How does a binder cover greasy side chains when acidic ones, which prefer to stay in water, lie right beside them? That is the problem posed by this helix-and-strand surface on a PepSY domain-containing protein from Naasia. All structures and binding outcomes here come from computation, not measurement.

The target sequence: MIQLGTRWAYGATPPSRLTEDVVGIIRDVEVLALEEGGEGDADPRESMWTLTWLEGRPHATLEFITSTGVQYTVTVNSVTGAAEVLVTDDQAESDGWDD

The starting binder, a nanobody: DVQLVESGGGLVQAGGSLRVSCAASGRTIDDFVVGWFRQAPGKEREFVAAIVGSSGIAYYADSVKGRFTISRDSAKNTVYLQMNSLKPEDTAVYYCAAQDESKGRGPLRREKVDYWGQGTQVTVSS

The two are predicted to dock like this:
Amino acid sequence: MIQLGTRWAYGATPPSRLTEDVVGIIRDVEVLALEEGGEGDADPRESMWTLTWLEGRPHATLEFITSTGVQYTVTVNSVTGAAEVLVTDDQAESDGWDD
Amino acid sequence: DVQLVESGGGLVQAGGSLRVSCAASGRTIDDFVVGWFRQAPGKEREFVAAIVGSSGIAYYADSVKGRFTISRDSAKNTVYLQMNSLKPEDTAVYYCAAQDESKGRGPLRREKVDYWGQGTQVTVSS
């Protein structure tokens, strides 16, 4: 698979191909994940990042589902090039129900 | 004592663009995660995008990535959502939402939002 990613541990130095802006956001996401924690007090510090490339743009996903039910992917905006975070939450909640 | 007023909604053709605004009063948006939820007829209110007032970090739902851009203007105390390449499935009432950063700087959660706007209708015709 040409798109097989690079993986590194939470807190470790991200791949050198990533810009300083993207690395900064990765560090911010690590702080957010630690503050939020996971289901059942899961600890994000034991999680891995996976980096893939799509059309020359990085997609760094933390392999961790937060207690708020989301997963974070750090990428760049296809128009501006600015670093940003994609939030994956396919479970649109009905009123009063959470997973 | 924070008030959020949306504007900029309307009718637009598929493939078109629209910019909605959320003007805040009472406190600076620099203290909040501010963003947008949307609610289509018969559906639950879903997260669209948010920006952290203190840092400018932006979050996007996967369904809008590459098409929508959130931004802020601290001098005008206003958050913008630029919506490009609009699709009929983007049709919804768009609600501005703000959460005090002391409650976390992650993407907005419906249950943790401190302030809601009244909503602005966006309709995308095919």

Both chains are numbered sequentially, without an antibody scheme. At the start, binder Ala58, Tyr60 and Asp62 form backbone hydrogen bonds with the target strand at Val85 and Val87. Substitutions are all in the binder, and each variant is compared with the template, the best design so far.

## Position 57

Would you expect I57T to destabilise the complex? No, it is predicted to stabilise it. In the binder's CDR2 loop, Ile57 lies against Ile25 and Asp28 of the target helix, whereas Thr57 keeps only the Ile25 contact. Threonine may preserve useful packing while sparing the aspartate a greasy neighbour. This variant becomes the template.

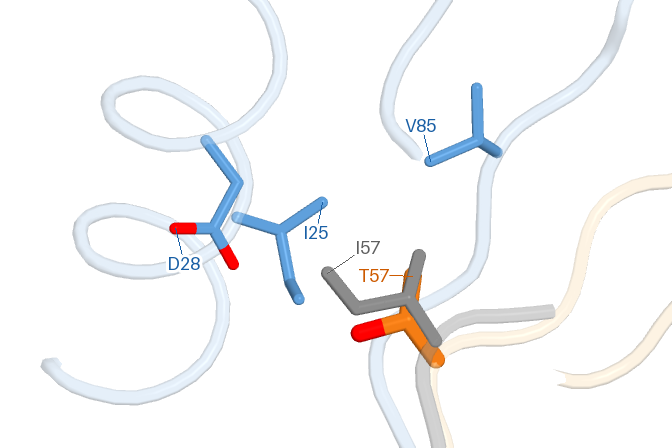
I57T near target Ile25, Asp28 and Val85, with the old side chain gray, the new one orange and target residues blue. The close-ups each come from a single predicted structure, whose polar contacts are dashed; the discussion ignores those that don't recur across predictions.

## Positions 58, 106 and 107

Do A58W, G106D and P107F hurt or help? They hurt predicted binding badly, leaving no reliable pose. In the template, Ala58 bonds to target Val85, while in CDR3, Gly106 grazes target Leu32 and Pro107 rests on target Tyr72 and Val87. All three replacements add bulk, so crowding is plausible, but none can be singled out here.

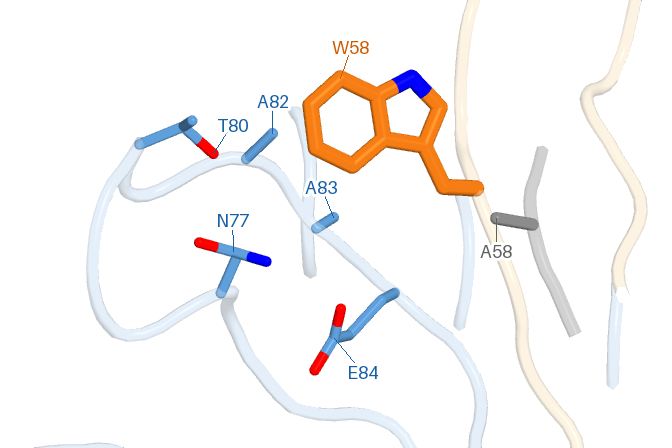
A58W with target Asn77, Thr80, Ala82, Ala83 and Glu84.

## Position 59

Would you expect Y59H to loosen the binder's hold? Yes, the modelled hold is far looser, with no dependable placement. Tyr59 in CDR2 bridges the target's helix and strand by covering Leu32, Val85 and Val87. Histidine's smaller, more polar ring is probably a poor cover for this hydrophobic patch.

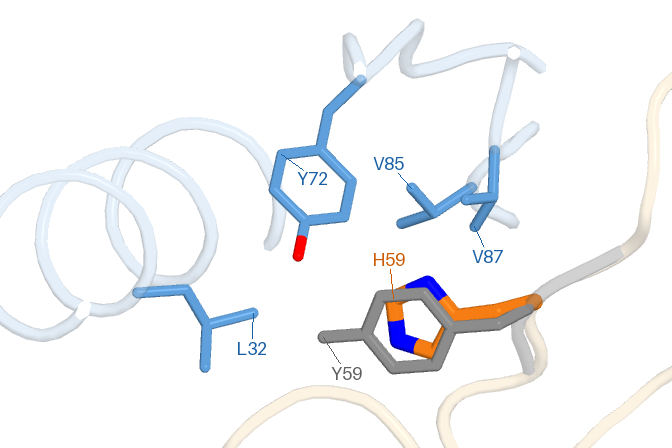
Y59H laid onto the template's pose, by target Leu32, Tyr72, Val85 and Val87.

## Positions 57, 59 and 110

Do T57S, Y59D and R110Y improve affinity? No, predicted affinity drops steeply and the pose is uncertain. Serine lacks the methyl group that Thr57 can offer target Ile25, and Arg110 in CDR3 has no stable target contact to lose. Asp59 is the likeliest culprit, since it would put a charge on the hydrophobic patch, though it is not tested alone.

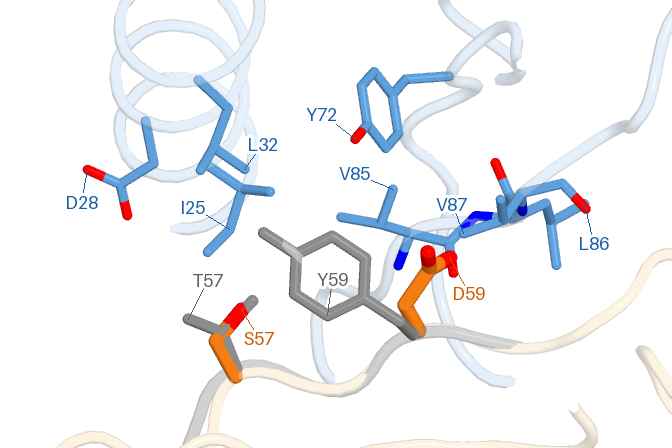
T57S and Y59D laid onto the template's pose, with target Ile25, Asp28, Leu32, Val85 and Val87.

## Positions 57, 58 and 101

Weaker or stronger: the binder with T57I, A58K and E101Q? Weaker, by prediction. The restored Ile57 meets target Asp28 instead of Ile25, and Lys58 retains the backbone bond to target Val85. Position 101 in CDR3 makes no lasting contact with either side chain. Undoing I57T could explain at least part of the loss.

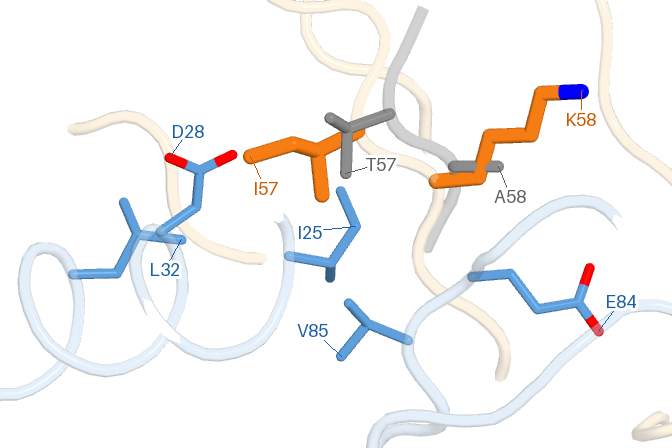
T57I and A58K near target Ile25, Asp28, Glu84 and Val85.

## Positions 59, 106 and 110

What is the expected outcome of Y59H, G106S and R110K? Probably greatly diminished binding, with no trustworthy pose. Gly106 only brushes target Leu32, and Arg110 has no steady partner. Y59H alone already does comparable damage, presumably by covering the hydrophobic patch poorly, and its companions do not rescue it.

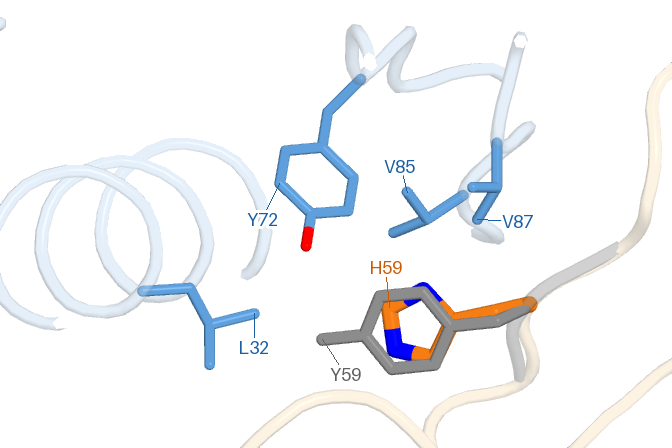
Y59H overlaid on the template's pose, among target Leu32, Tyr72, Val85 and Val87.

## Positions 57 and 58

Would you expect T57I with A58K to destabilise the complex? Yes, it is likely destabilised, so the earlier loss does not require E101Q. Ile57 again touches both target Ile25 and Asp28, and Lys58 keeps the bond to target Val85. Despite the acidic surroundings, the lysine gains no salt bridge, and its own effect cannot be separated from the isoleucine's.

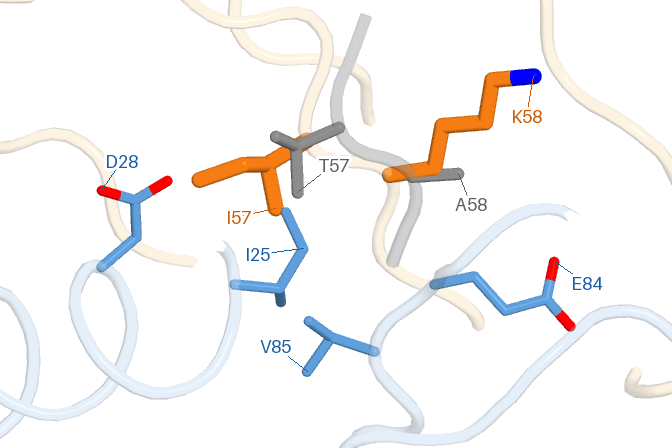
T57I and A58K beside target Ile25, Asp28, Glu84 and Val85.

## Positions 58 and 105

Do A58H and R105Y hurt or help? They hurt predicted binding. His58 preserves the backbone bond to target Val85. In CDR3, Arg105 has no persistent contact, and Tyr105 just reaches target Leu32. The contacts do not explain the loss, although bulk at 58 or one less positive charge near an acidic target might.

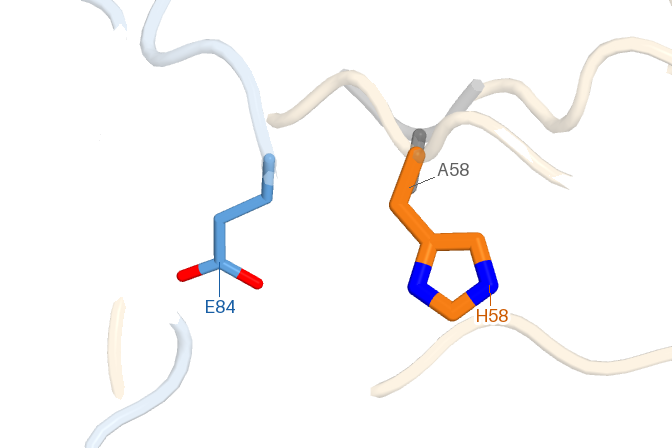
A58H beside target Glu84.

## Position 106

Would you expect G106D to loosen the hold? Yes, it loosens in the model. Where Gly106 merely skims target Leu32, Asp106 presses against it and brings a negative charge close to target Glu36. Repulsion between the carboxylates probably outweighs the extra packing.

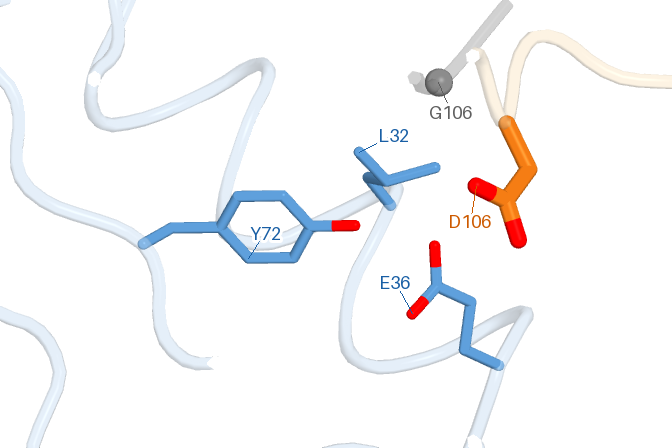
G106D with target Leu32, Glu36 and Tyr72.

## Positions 105 to 107

Do R105H, G106P and P107L improve affinity? No, computed affinity drops. His105 gains packing and a hydrogen bond with target Glu35, but Pro106 loses glycine's light touch on target Leu32. Leu107 only grazes target Leu32 and Tyr72, whereas Pro107 sits against Tyr72 and Val87. The new bond apparently cannot repay the lost packing.

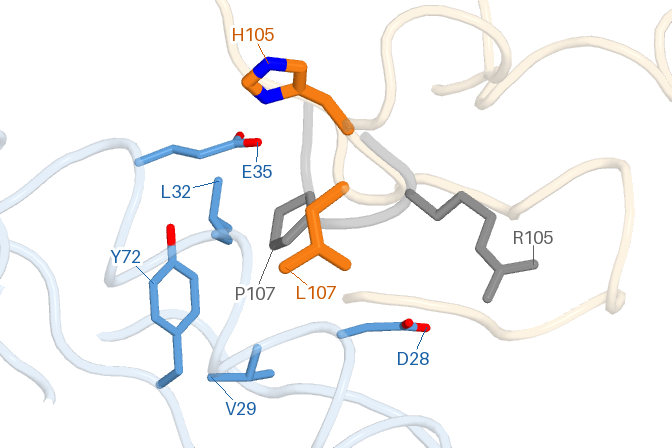
P107L and R105H near target Leu32, Glu35 and Tyr72, with the old binder laid onto the new pose.

## Position 110

Weaker or stronger: the binder with R110K? Neither, as predicted binding is about the same. Neither side chain holds a steady target contact, and the positive charge is conserved. The template keeps Arg110.

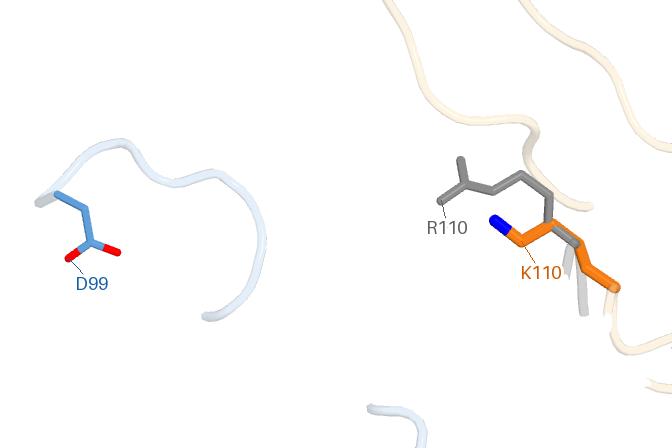
R110K with target Asp99.

## Position 58

What is the expected outcome of A58W alone? Probably much diminished binding, and no credible pose emerges. Ala58 bonds to target Val85 through its backbone, and a large indole may prevent that close approach. This substitution could by itself account for the earlier result with G106D and P107F.

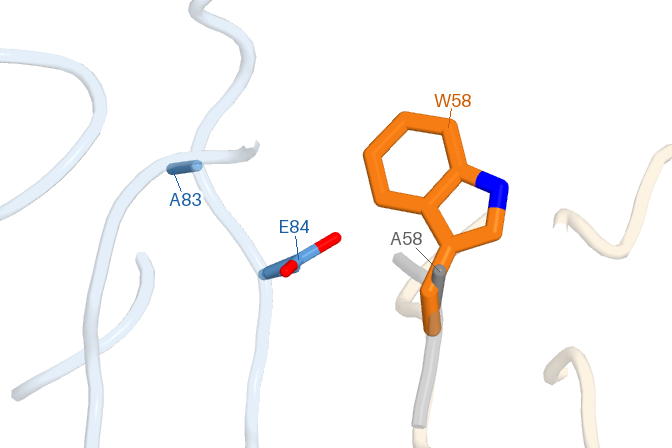
A58W beside target Ala83 and Glu84.

## Positions 58 and 109

Would you expect A58G with R109H to destabilise the complex? No, it is likely stabilised. Gly58 keeps the bond to target Val85 with no side chain to accommodate. In CDR3, Arg109 only brushes target Glu36 and Thr68, while His109 hydrogen-bonds to the former and nestles against the latter. Either substitution could supply the gain, and both enter the template.

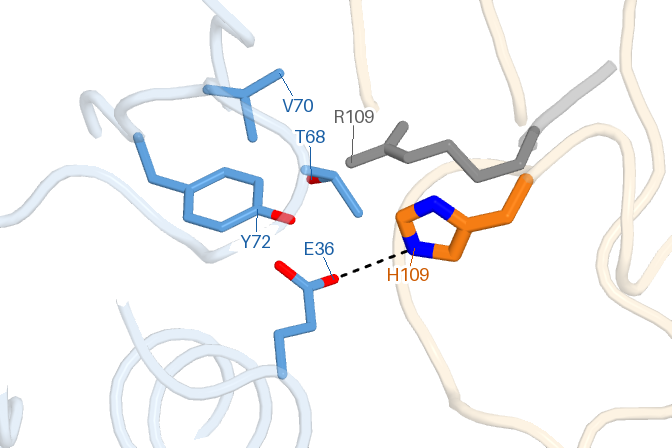
R109H with target Glu36, Thr68, Val70 and Tyr72.

## Positions 55, 104 and 107

Do S55G, G104Y and P107M hurt or help? They help predicted binding greatly. Met107 keeps proline's contact with target Tyr72, gives up Val87 and gains a backbone hydrogen bond to target Glu36, plausibly through the amide hydrogen that proline lacks. Tyr104 grazes target Glu36 where glycine grazed Glu35, and position 55 in CDR2 still has no steady contact.

Elsewhere, binder Arg105 settles against target Glu35, while binder Asp62 and His109 lose their bonds to Val87 and Glu36. CDR3 seems to sit better on the acidic helix, though no single substitution can be credited. All three join the template.

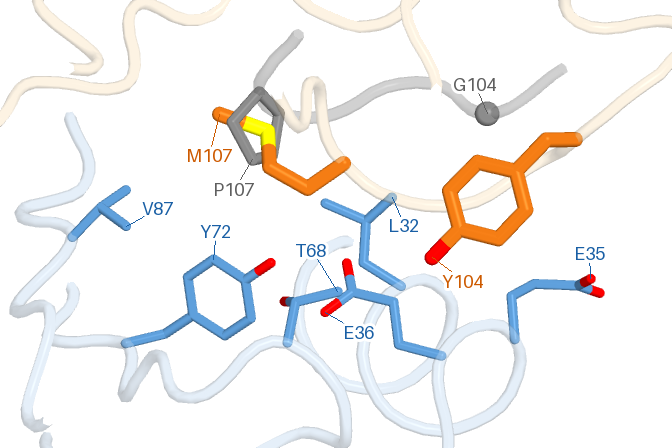
P107M and G104Y near target Glu35, Glu36, Tyr72 and Val87.

## Positions 58 and 105

Would you expect G58F with R105M to loosen the hold? Yes, the predicted hold is far looser and the pose is unresolved. Phenylalanine adds bulk where Gly58 bonds to target Val85, recalling the tryptophan. Methionine also removes the positive charge beside target Glu35, so both may contribute.

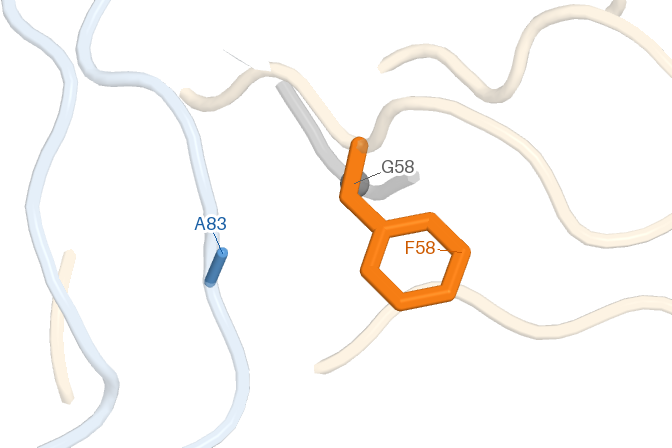
G58F laid onto the template's pose, near target Ala83.

## Positions 58, 104 and 106

Do G58I, Y104K and G106A improve affinity? No, modelled affinity falls sharply and the binder shifts. Ile58 still bonds to target Val85, Lys104 grazes target Glu35 instead of Glu36, and Ala106 leans on target Leu32.

Binder Asp62 regains its bond to target Val87, and binder Leu108 moves onto Tyr72 and Val87. However, Arg105 leaves Glu35, and Met107 loses both Glu36 and Tyr72. Side chains in place of the two glycines may dislodge CDR3, but the cause is not isolated.

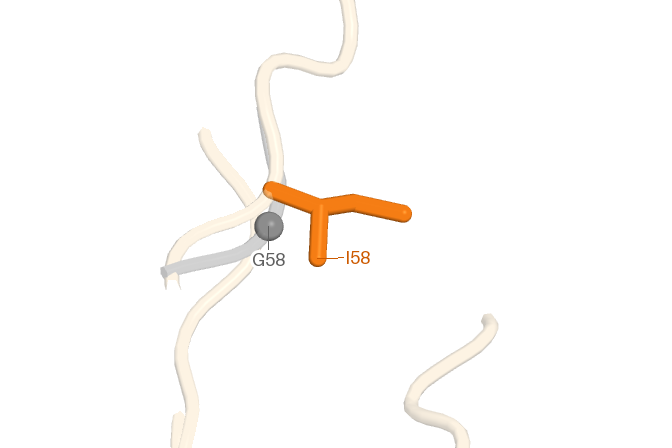
G58I, with no target residue close enough to be drawn.

## Positions 57, 104 and 107

Weaker or stronger: the binder with T57I, Y104G and M107P? Much weaker, by prediction. Ile57 still touches target Ile25, but Gly104 has no steady contact. Pro107 returns to target Tyr72 and Val87 without the bond to Glu36. Binder Arg105 lets go of Glu35, and Asp62 again bonds to Val87. This suggests that CDR3's grip on the glutamates matters more than the Asp62 bond, although Ile57 probably shares in the loss.

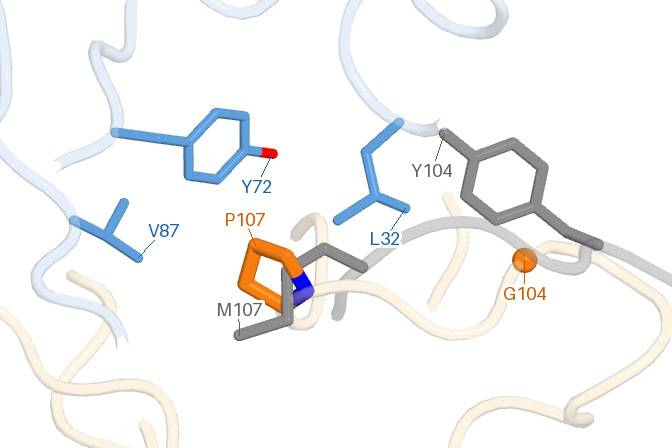
M107P and Y104G near target Leu32, Tyr72 and Val87, with the old binder laid onto the new pose.

## What this target wants

The best design carries S55G, I57T, A58G, G104Y, P107M and R109H. It is predicted to bind far better than the starting nanobody, with a confidently modelled interface.

Its sequence: DVQLVESGGGLVQAGGSLRVSCAASGRTIDDFVVGWFRQAPGKEREFVAAIVGSGGTGYYADSVKGRFTISRDSAKNTVYLQMNSLKPEDTAVYYCAAQDESKYRGMLHREKVDYWGQGTQVTVSS

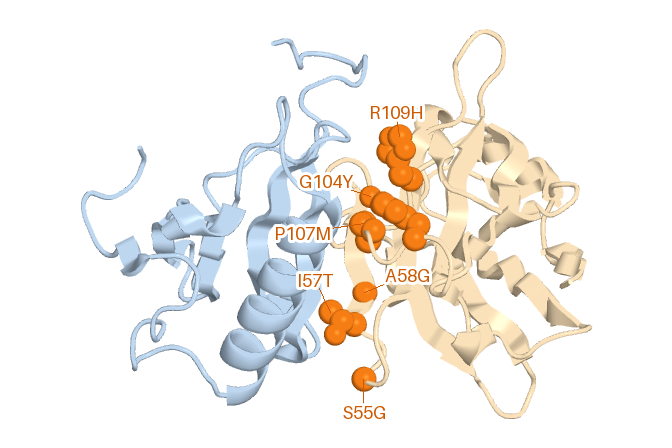
The final complex, with the target pale blue, the binder pale orange and side chains that differ from the start as orange spheres.

The predictions favor backbone pairing of binder positions 58 and 60 with target Val85 and Val87, with glycine or alanine at 58. Framework residues Phe47, Tyr60 and Lys65, never varied, pack against target Val87, Glu84 and Leu86, respectively. Binder position 59 appears to need a large aromatic side chain, with tyrosine covering target Leu32, Tyr72, Val85 and Val87. At 57, the smaller, polar threonine is preferred to isoleucine against target Ile25.

In CDR3, the favored combination includes Tyr104, with Arg105 against target Glu35, a flexible Gly106, Met107 on target Tyr72 with its backbone bonded to Glu36, and His109 on target Thr68. The predictions argue against bulk at 58, histidine or aspartate at 59, and a negative charge at 106 next to target Glu36.